Interviewer: The target is the RNA polymerase sigma factor SigV from Eubacteriales: MKFFSGKEKKHTAESNDDLIERLLLENYNRYYHLAYSYVHNPDDASDIVQNGAYLAIKNSASLRQPEYAATWIYRIMLNEIFHHLKRPDTISYEDSLIAEGKPDQYQDLDLRTALDSLSPEDKAIVELRYFEDLKIEDIARVLNENVNTIKSRLYRSMQKLKLKMEVTE

The starting binder is this nanobody: EVQLVESGGGLVQPGGSLRLSCAASGFFFVVKAFSWVRQAPGKGLEWIGRIDARENTDYNPSLQSLVTISRDNSKNTLYLQMNSLRAEDTATYYCARHVTQNSPEFDYWGQGTTVTVSS

Folding the sequences together gives this model.
Amino acid sequence: MKFFSGKEKKHTAESNDDLIERLLLENYNRYYHLAYSYVHNPDDASDIVQNGAYLAIKNSASLRQPEYAATWIYRIMLNEIFHHLKRPDTISYEDSLIAEGKPDQYQDLDLRTALDSLSPEDKAIVELRYFEDLKIEDIARVLNENVNTIKSRLYRSMQKLKLKMEVTE
Amino acid sequence: EVQLVESGGGLVQPGGSLRLSCAASGFFFVVKAFSWVRQAPGKGLEWIGRIDARENTDYNPSLQSLVTISRDNSKNTLYLQMNSLRAEDTATYYCARHVTQNSPEFDYWGQGTTVTVSS
Repeated sequence: MKFFSGKEKKHTAESNDDLIERLLLENYNRYYHLAYSYVHNPDDASDIVQNGAYLAIKNSASLRQPEYAATWIYRIMLNEIFHHLKRPDTISYEDSLIAEGKPDQYQDLDLRTALDSLSPEDKAIVELRYFEDLKIEDIARVLNENVNTIKSRLYRSMQKLKLKMEVTE
Repeated sequence: EVQLVESGGGLVQPGGSLRLSCAASGFFFVVKAFSWVRQAPGKGLEWIGRIDARENTDYNPSLQSLVTISRDNSKNTLYLQMNSLRAEDTATYYCARHVTQNSPEFDYWGQGTTVTVSS
């Protein structure tokens, strides 16, 4: 059933905002997992993804090359994550110290601790490559870095993780 | 499961105001566009207006001065504010989700909330 705003549009090609809407819907769990890997809090991760999604739609006209929409959205999501990590919050500082004494202290600490030992940017490379399954070229585009820089940072980051996790190559 | 649940209907005096809510769940609310649609007893469906993910609104010209659509992404809730209500505004009011931002078609509907304007 269709109801319209007074004029029916012809749909000959997917517009930027329709493409971005579809990608956001299809990849919600990926963006949530990426945000959660940094903030370890369901409500904060949800808020980050909602804010990133809003910005992606609001700025959809800025997407010059639709074939790069997915990497463009990841860039927006990472920017929102990094902005969240930089927020000053004295209550969060005290709560963070207390929470570090209690939260997932049991069985997933080795991987989580190893990933959290990386800089936020190096962690992003590992998360995008192995948890989000992006190609190196796409990670370079997300982070605005050349491909060889991404390769070397990934290699070093995986060596650090291997040492902490006894992961074999 | 996608759900849209309208609320806030009821009996209201002529000249009064009413705000309807549509609570959404089971999908990524912030990326979707929505419309309000009404059906008076024994009548066909009448489109009231639309709000997109950028919060741009578009209204039925015959109702434009009487209604305002808004959304609160933090609560996954869509609103319809109606003013200067008359007996002819008696209807069941539905929220509906557009298939895409630019599609005139709906893929999900609420069950509706009834507004009665009477003395």

How does it sit on the target?

Designer: Its CDR loops meet a largely helical surface. CDR1 covers a hydrophobic patch around target Leu24, Leu25 and Tyr54, CDR2 reaches Asp17, Ile57 and Ser60, and CDR3 lies against Asp18 and Glu21. CDR3 and the framework also touch the target's N-terminus. Numbering is sequential along each chain, with no antibody scheme applied. All structures and binding effects here are computed rather than measured.

Interviewer: Binder Glu105, in CDR3, rests against target Lys2. What happens to affinity with Glu105→Phe?

Designer: Predicted affinity falls sharply, so the starting design remains the parent, the best so far, from which each mutant is made. This mutant has no reliable pose. Possibly an acid suits the neighbouring lysine better than an uncharged ring does.

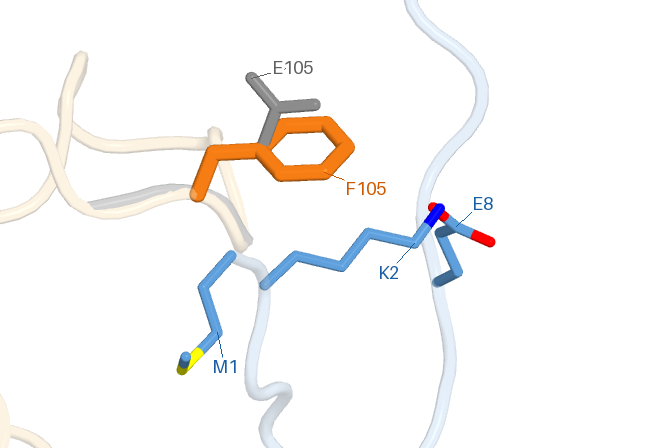
Glu105→Phe overlaid on the parent's pose, with the old side chain gray, the new one orange, and target Met1, Lys2 and Glu8 blue. These views use one predicted model apiece and draw its polar contacts as dashes; the text counts only contacts that most of the models share.

Interviewer: Asn102, in the same loop, hydrogen-bonds to target His11, Ser15 and Asp18. Does Asn102→Thr damage the interface?

Designer: No, it is predicted to benefit binding greatly, and this mutant becomes the parent. Thr102 gives up His11 and Ser15 but bonds to Asp18 through both backbone and side chain. Elsewhere, binder Gln101 settles against target Glu21, while binder Phe28 loses touch with target Leu24. The branched threonine may steady the loop while presenting a hydroxyl to the acid.

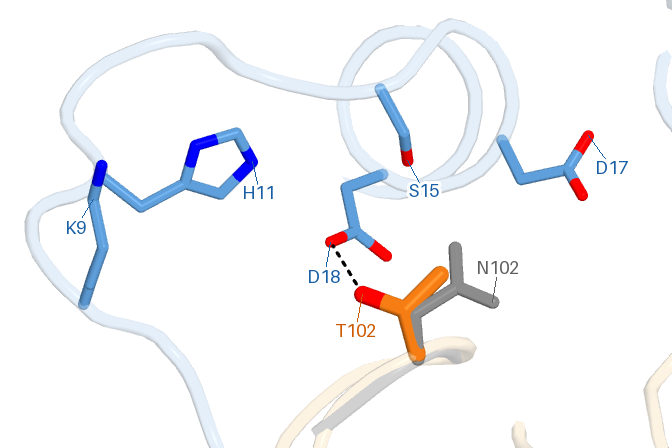
Asn102→Thr with target His11, Ser15, Asp17 and Asp18.

Interviewer: In CDR2, Arg54 forms a salt bridge with target Asp17, hydrogen-bonds to Ser60 and lies along Ile57 and Lys58. What is the impact of Arg54→Asn?

Designer: Computed binding strength decreases steeply, and the binder's placement becomes uncertain. Asparagine is neutral, and probably too short to span these partners.

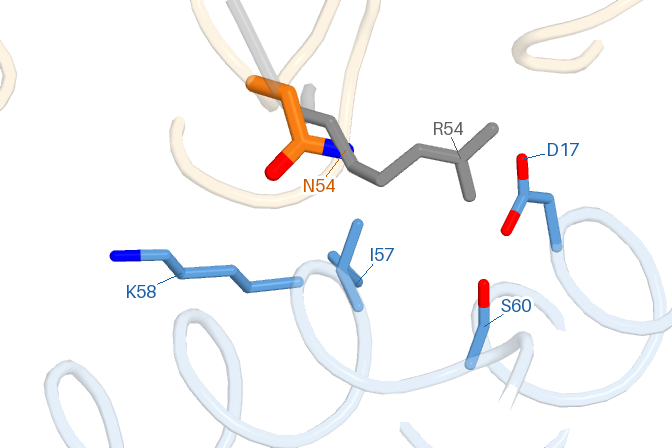
Arg54→Asn with target Asp17, Ile57, Lys58 and Ser60.

Interviewer: Arg54→Tyr replaces that same bridging arginine with a ring. Does this mutant bind more tightly than the parent?

Designer: No, it is modelled as binding far less tightly, with no dependable pose. Tyrosine has more reach than asparagine but cannot form the salt bridge either, which suggests that bulk is no substitute for charge.

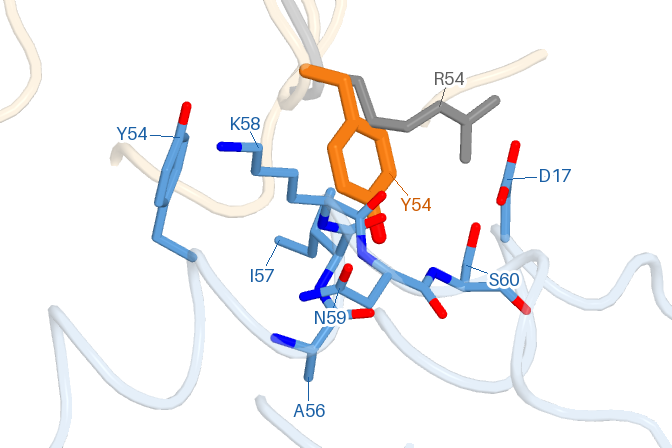
Arg54→Tyr overlaid on the parent's pose, near target Asp17, Ile57, Lys58 and Ser60.

Interviewer: CDR3's Gln101 touches target Asp17 and Glu21, and its backbone bonds to Asp18 and Glu21. Describe the change in affinity from Gln101→Lys.

Designer: Predicted affinity falls a long way. Lysine might seem a natural partner for these acids, but no trustworthy structure emerges to explain the loss. The fit of glutamine's amide may matter more than added charge.

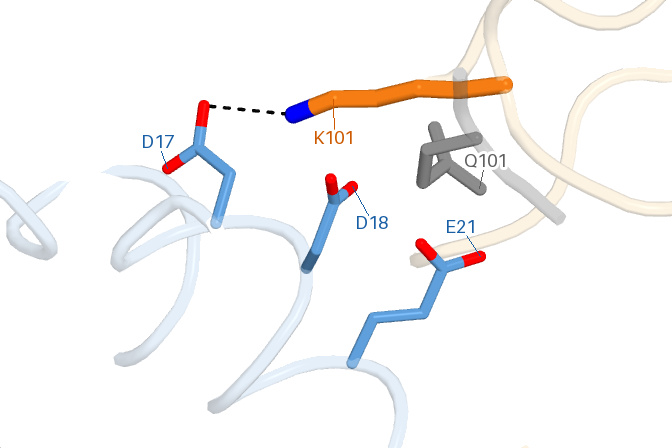
Gln101→Lys with target Asp17, Asp18 and Glu21.

Interviewer: Binder Thr102 holds target Asp18 through hydrogen bonds. Should Thr102→Tyr be avoided?

Designer: Yes, expected binding drops heavily, and the pose is left in doubt. Tyrosine keeps a hydroxyl, but at the far end of a large ring, where it probably cannot reproduce threonine's close approach to Asp18.

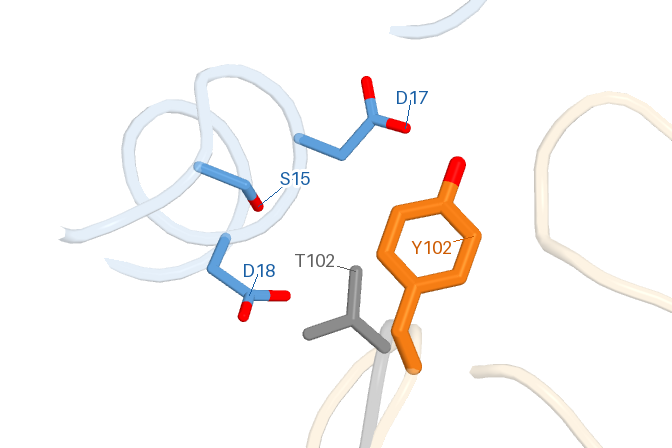
Thr102→Tyr overlaid on the parent's pose, near target Ser15, Asp17 and Asp18.

Interviewer: Glu55, in CDR2, only grazes target Tyr54. What happens to affinity when Glu55→Arg is introduced?

Designer: It falls sharply in the prediction, and no clear binding arrangement remains. So faint a contact does not explain that. The charge reversal might disturb the loop, particularly next to the binder's own Arg54.

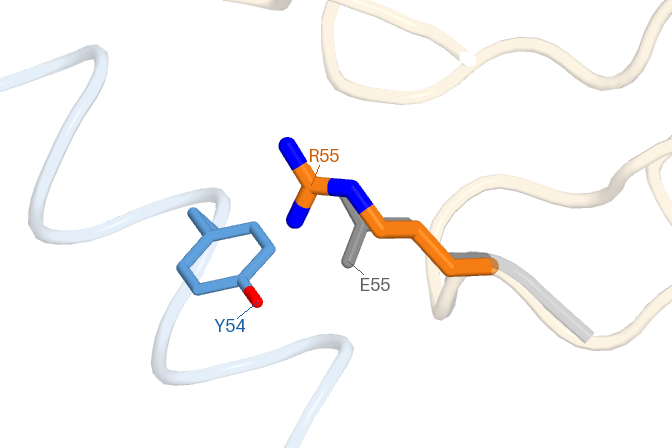
Glu55→Arg overlaid on the parent's pose, beside target Tyr54.

Interviewer: Binder Arg54 still engages target Asp17, Ile57, Lys58 and Ser60. Can you tell me whether Arg54→Lys harms the interface?

Designer: No, binding is predicted to benefit, and this becomes the parent, carrying both Lys54 and Thr102. Lysine keeps the Asp17 salt bridge, the Ser60 hydrogen bond and the Ile57 contact. Set beside asparagine and tyrosine, that points to a need for a long, positive side chain. Its edge over arginine is less clear, though it no longer touches target Lys58, which may ease repulsion.

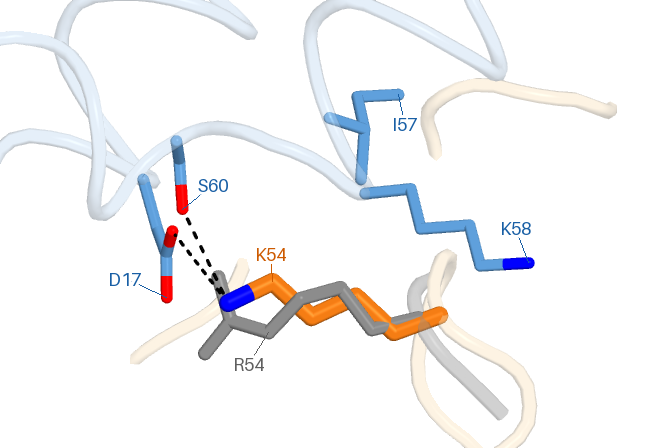
Arg54→Lys with target Asp17, Ile57, Lys58 and Ser60.

Interviewer: Binder Thr102 bonds to target Asp18 through its hydroxyl and backbone. How does Thr102→Ile affect binding strength?

Designer: Modelled binding strength decreases greatly. Isoleucine still touches Asp18, but the hydrogen bonds are gone. Since it is branched like threonine, shape alone seems insufficient. Taken with asparagine and tyrosine, it suggests this position prefers a hydroxyl held close to the backbone.

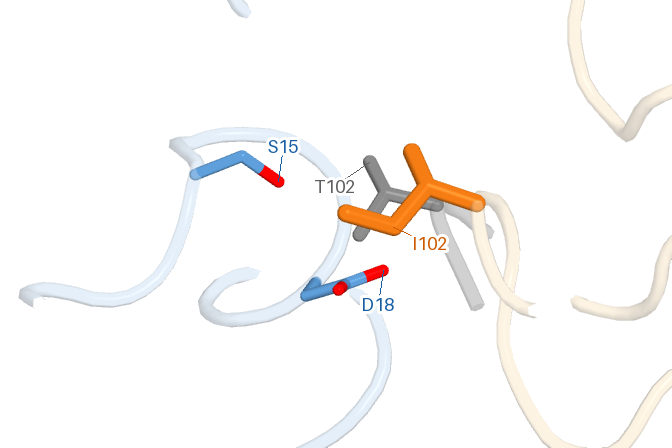
Thr102→Ile with target Ser15 and Asp18.

Interviewer: In CDR1, Lys32 makes a salt bridge with target Glu21. Does the Lys32→Asn mutant bind more tightly than the parent?

Designer: No, far less tightly by prediction, and it cannot be placed with confidence. The likely cost is the salt bridge, which a short, neutral amide cannot supply.

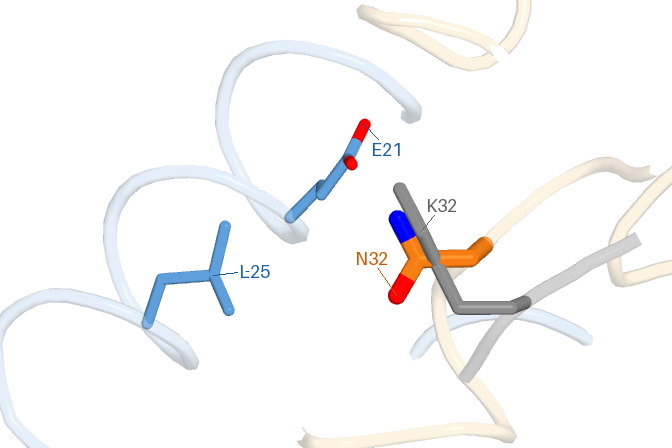
Lys32→Asn with target Glu21 and Leu25.

Interviewer: The binder's Ala53, in CDR2, sits against target Ile57. How does affinity change with Ala53→Arg?

Designer: Predicted affinity falls steeply, with no credible pose to inspect. Alanine may let the loop lie close to the helix, leaving too little room for a long, charged side chain.

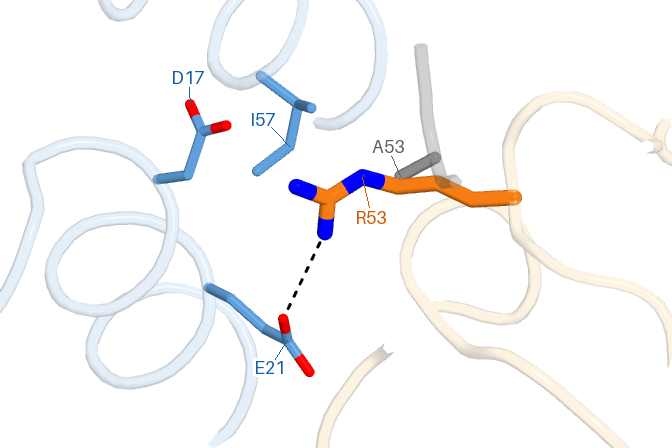
Ala53→Arg with target Asp17, Glu21 and Ile57.

Interviewer: CDR1's Val30 leans on target Tyr54. Is Val30→Leu a substitution to avoid?

Designer: Not necessarily; it is predicted to be about neutral, and the parent keeps valine. Leucine retains Tyr54 and also reaches target Gln50 and Ala53, while binder Phe28 loses its contact with Gln50. The gain and loss may cancel, so touching more of the target need not help.

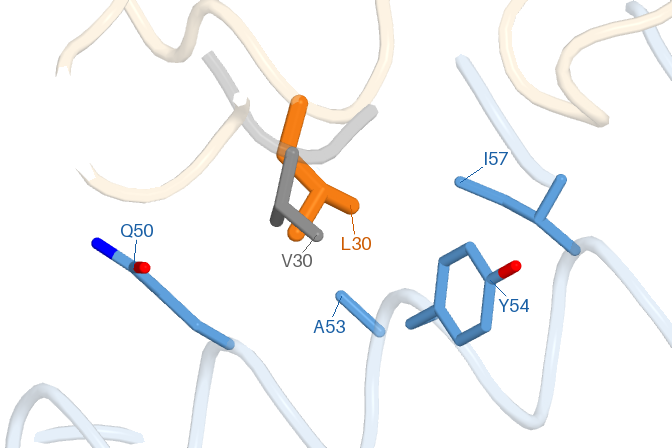
Val30→Leu with target Gln50, Ala53, Tyr54 and Ile57.

Interviewer: Val99, in CDR3, hardly reaches target Glu21. What happens to affinity with Val99→Tyr?

Designer: Computed affinity holds roughly steady, and the parent is unchanged. Tyrosine also just brushes Glu21, so the larger ring probably finds room without adding to the interface.

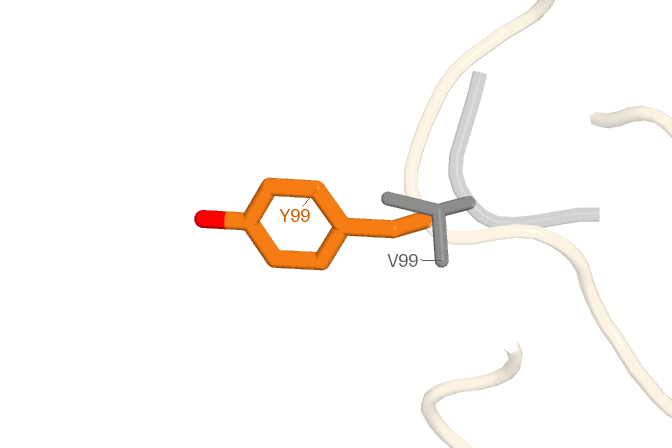
Val99→Tyr, with no target residue close enough to be drawn.

Interviewer: CDR1's Phe28 nestles among target Leu24, Leu25, Tyr28, Gln50 and Ala53. Does Phe28→Tyr damage the interface?

Designer: Yes, binding is expected to suffer badly. The new ring keeps target Leu25, Tyr28 and Ala53 and hydrogen-bonds to the backbone of Val49, but loses Leu24 and Gln50. Binder Pro104 also picks up a contact with target Phe4. Accommodating a hydroxyl in this mostly hydrophobic pocket probably costs more than the new bond returns.

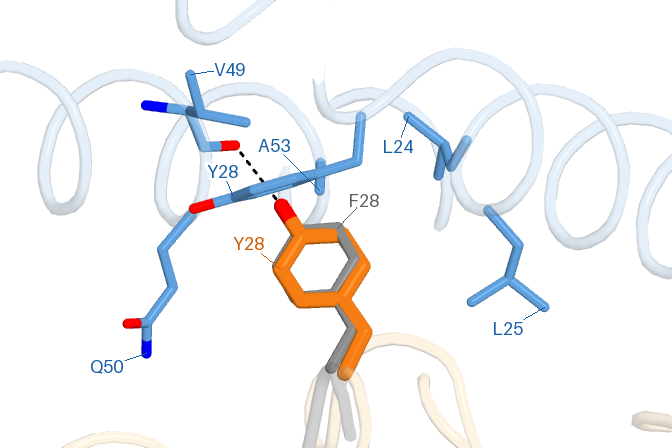
Phe28→Tyr with target Leu24, Leu25, Tyr28, Val49, Gln50 and Ala53.

Interviewer: Back at binder Val30, against target Tyr54, what is the impact of Val30→His?

Designer: Predicted binding strength decreases drastically, and the pose is unresolved. Since leucine is tolerated, extra size alone is an unlikely cause. Histidine's polarity or rigid ring may sit poorly against Tyr54.

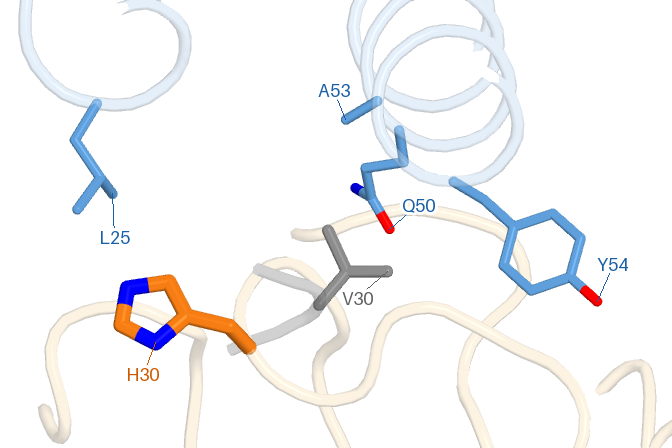
Val30→His with target Leu25, Gln50, Ala53 and Tyr54.

Interviewer: Val30→Asn puts an amide at that same Tyr54 contact. Does this mutant bind more tightly than the parent?

Designer: No, it is computed to bind much less tightly, without a settled pose. Asparagine is close to leucine in size but polar, which supports the inference that this spot needs a nonpolar side chain.

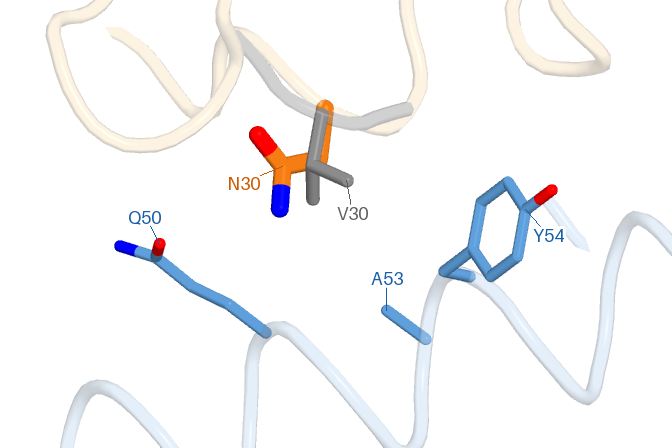
Val30→Asn with target Gln50, Ala53 and Tyr54.

Interviewer: Which design ranks highest overall?

Designer: The one carrying Asn102→Thr and Arg54→Lys. Its predicted binding is far better than the starting design's, though the modelled interface is only moderately certain. Its sequence is: EVQLVESGGGLVQPGGSLRLSCAASGFFFVVKAFSWVRQAPGKGLEWIGRIDAKENTDYNPSLQSLVTISRDNSKNTLYLQMNSLRAEDTATYYCARHVTQTSPEFDYWGQGTTVTVSS

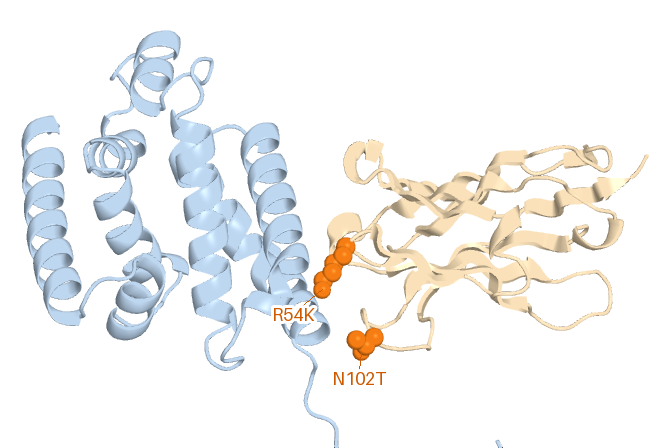
The whole final complex, with the target pale blue, the binder pale orange, and binder Lys54 and Thr102 as orange spheres.

Interviewer: So what does this target want from a binder?

Designer: The predictions favor nonpolar side chains over its hydrophobic patch and precisely placed polar ones at its acids. On the nonpolar side, that means binder Phe28 in the pocket by target Leu24 and Leu25, valine or leucine at binder position 30 against target Tyr54, and the small binder Ala53 against target Ile57. Binder Val31 shares that patch, though no mutant tests it.

At the acids, they favor a long, positive residue at binder position 54, preferably lysine, for target Asp17, along with binder Lys32 for target Glu21 and binder Thr102 for target Asp18. Binder Gln101 lies across this acidic cluster, while position 99 has room for either valine or tyrosine.

Within the binder, the predictions argue against a hydroxyl on the ring at 28, polar residues at 30, loss of the charge at 32 or 54, and bulky or purely nonpolar residues at 102. Glu105 is also better kept than exchanged for phenylalanine. Nor does an acidic site welcome positive charge everywhere: arginine at 53 or 55 and lysine at 101 all sharply weaken predicted binding.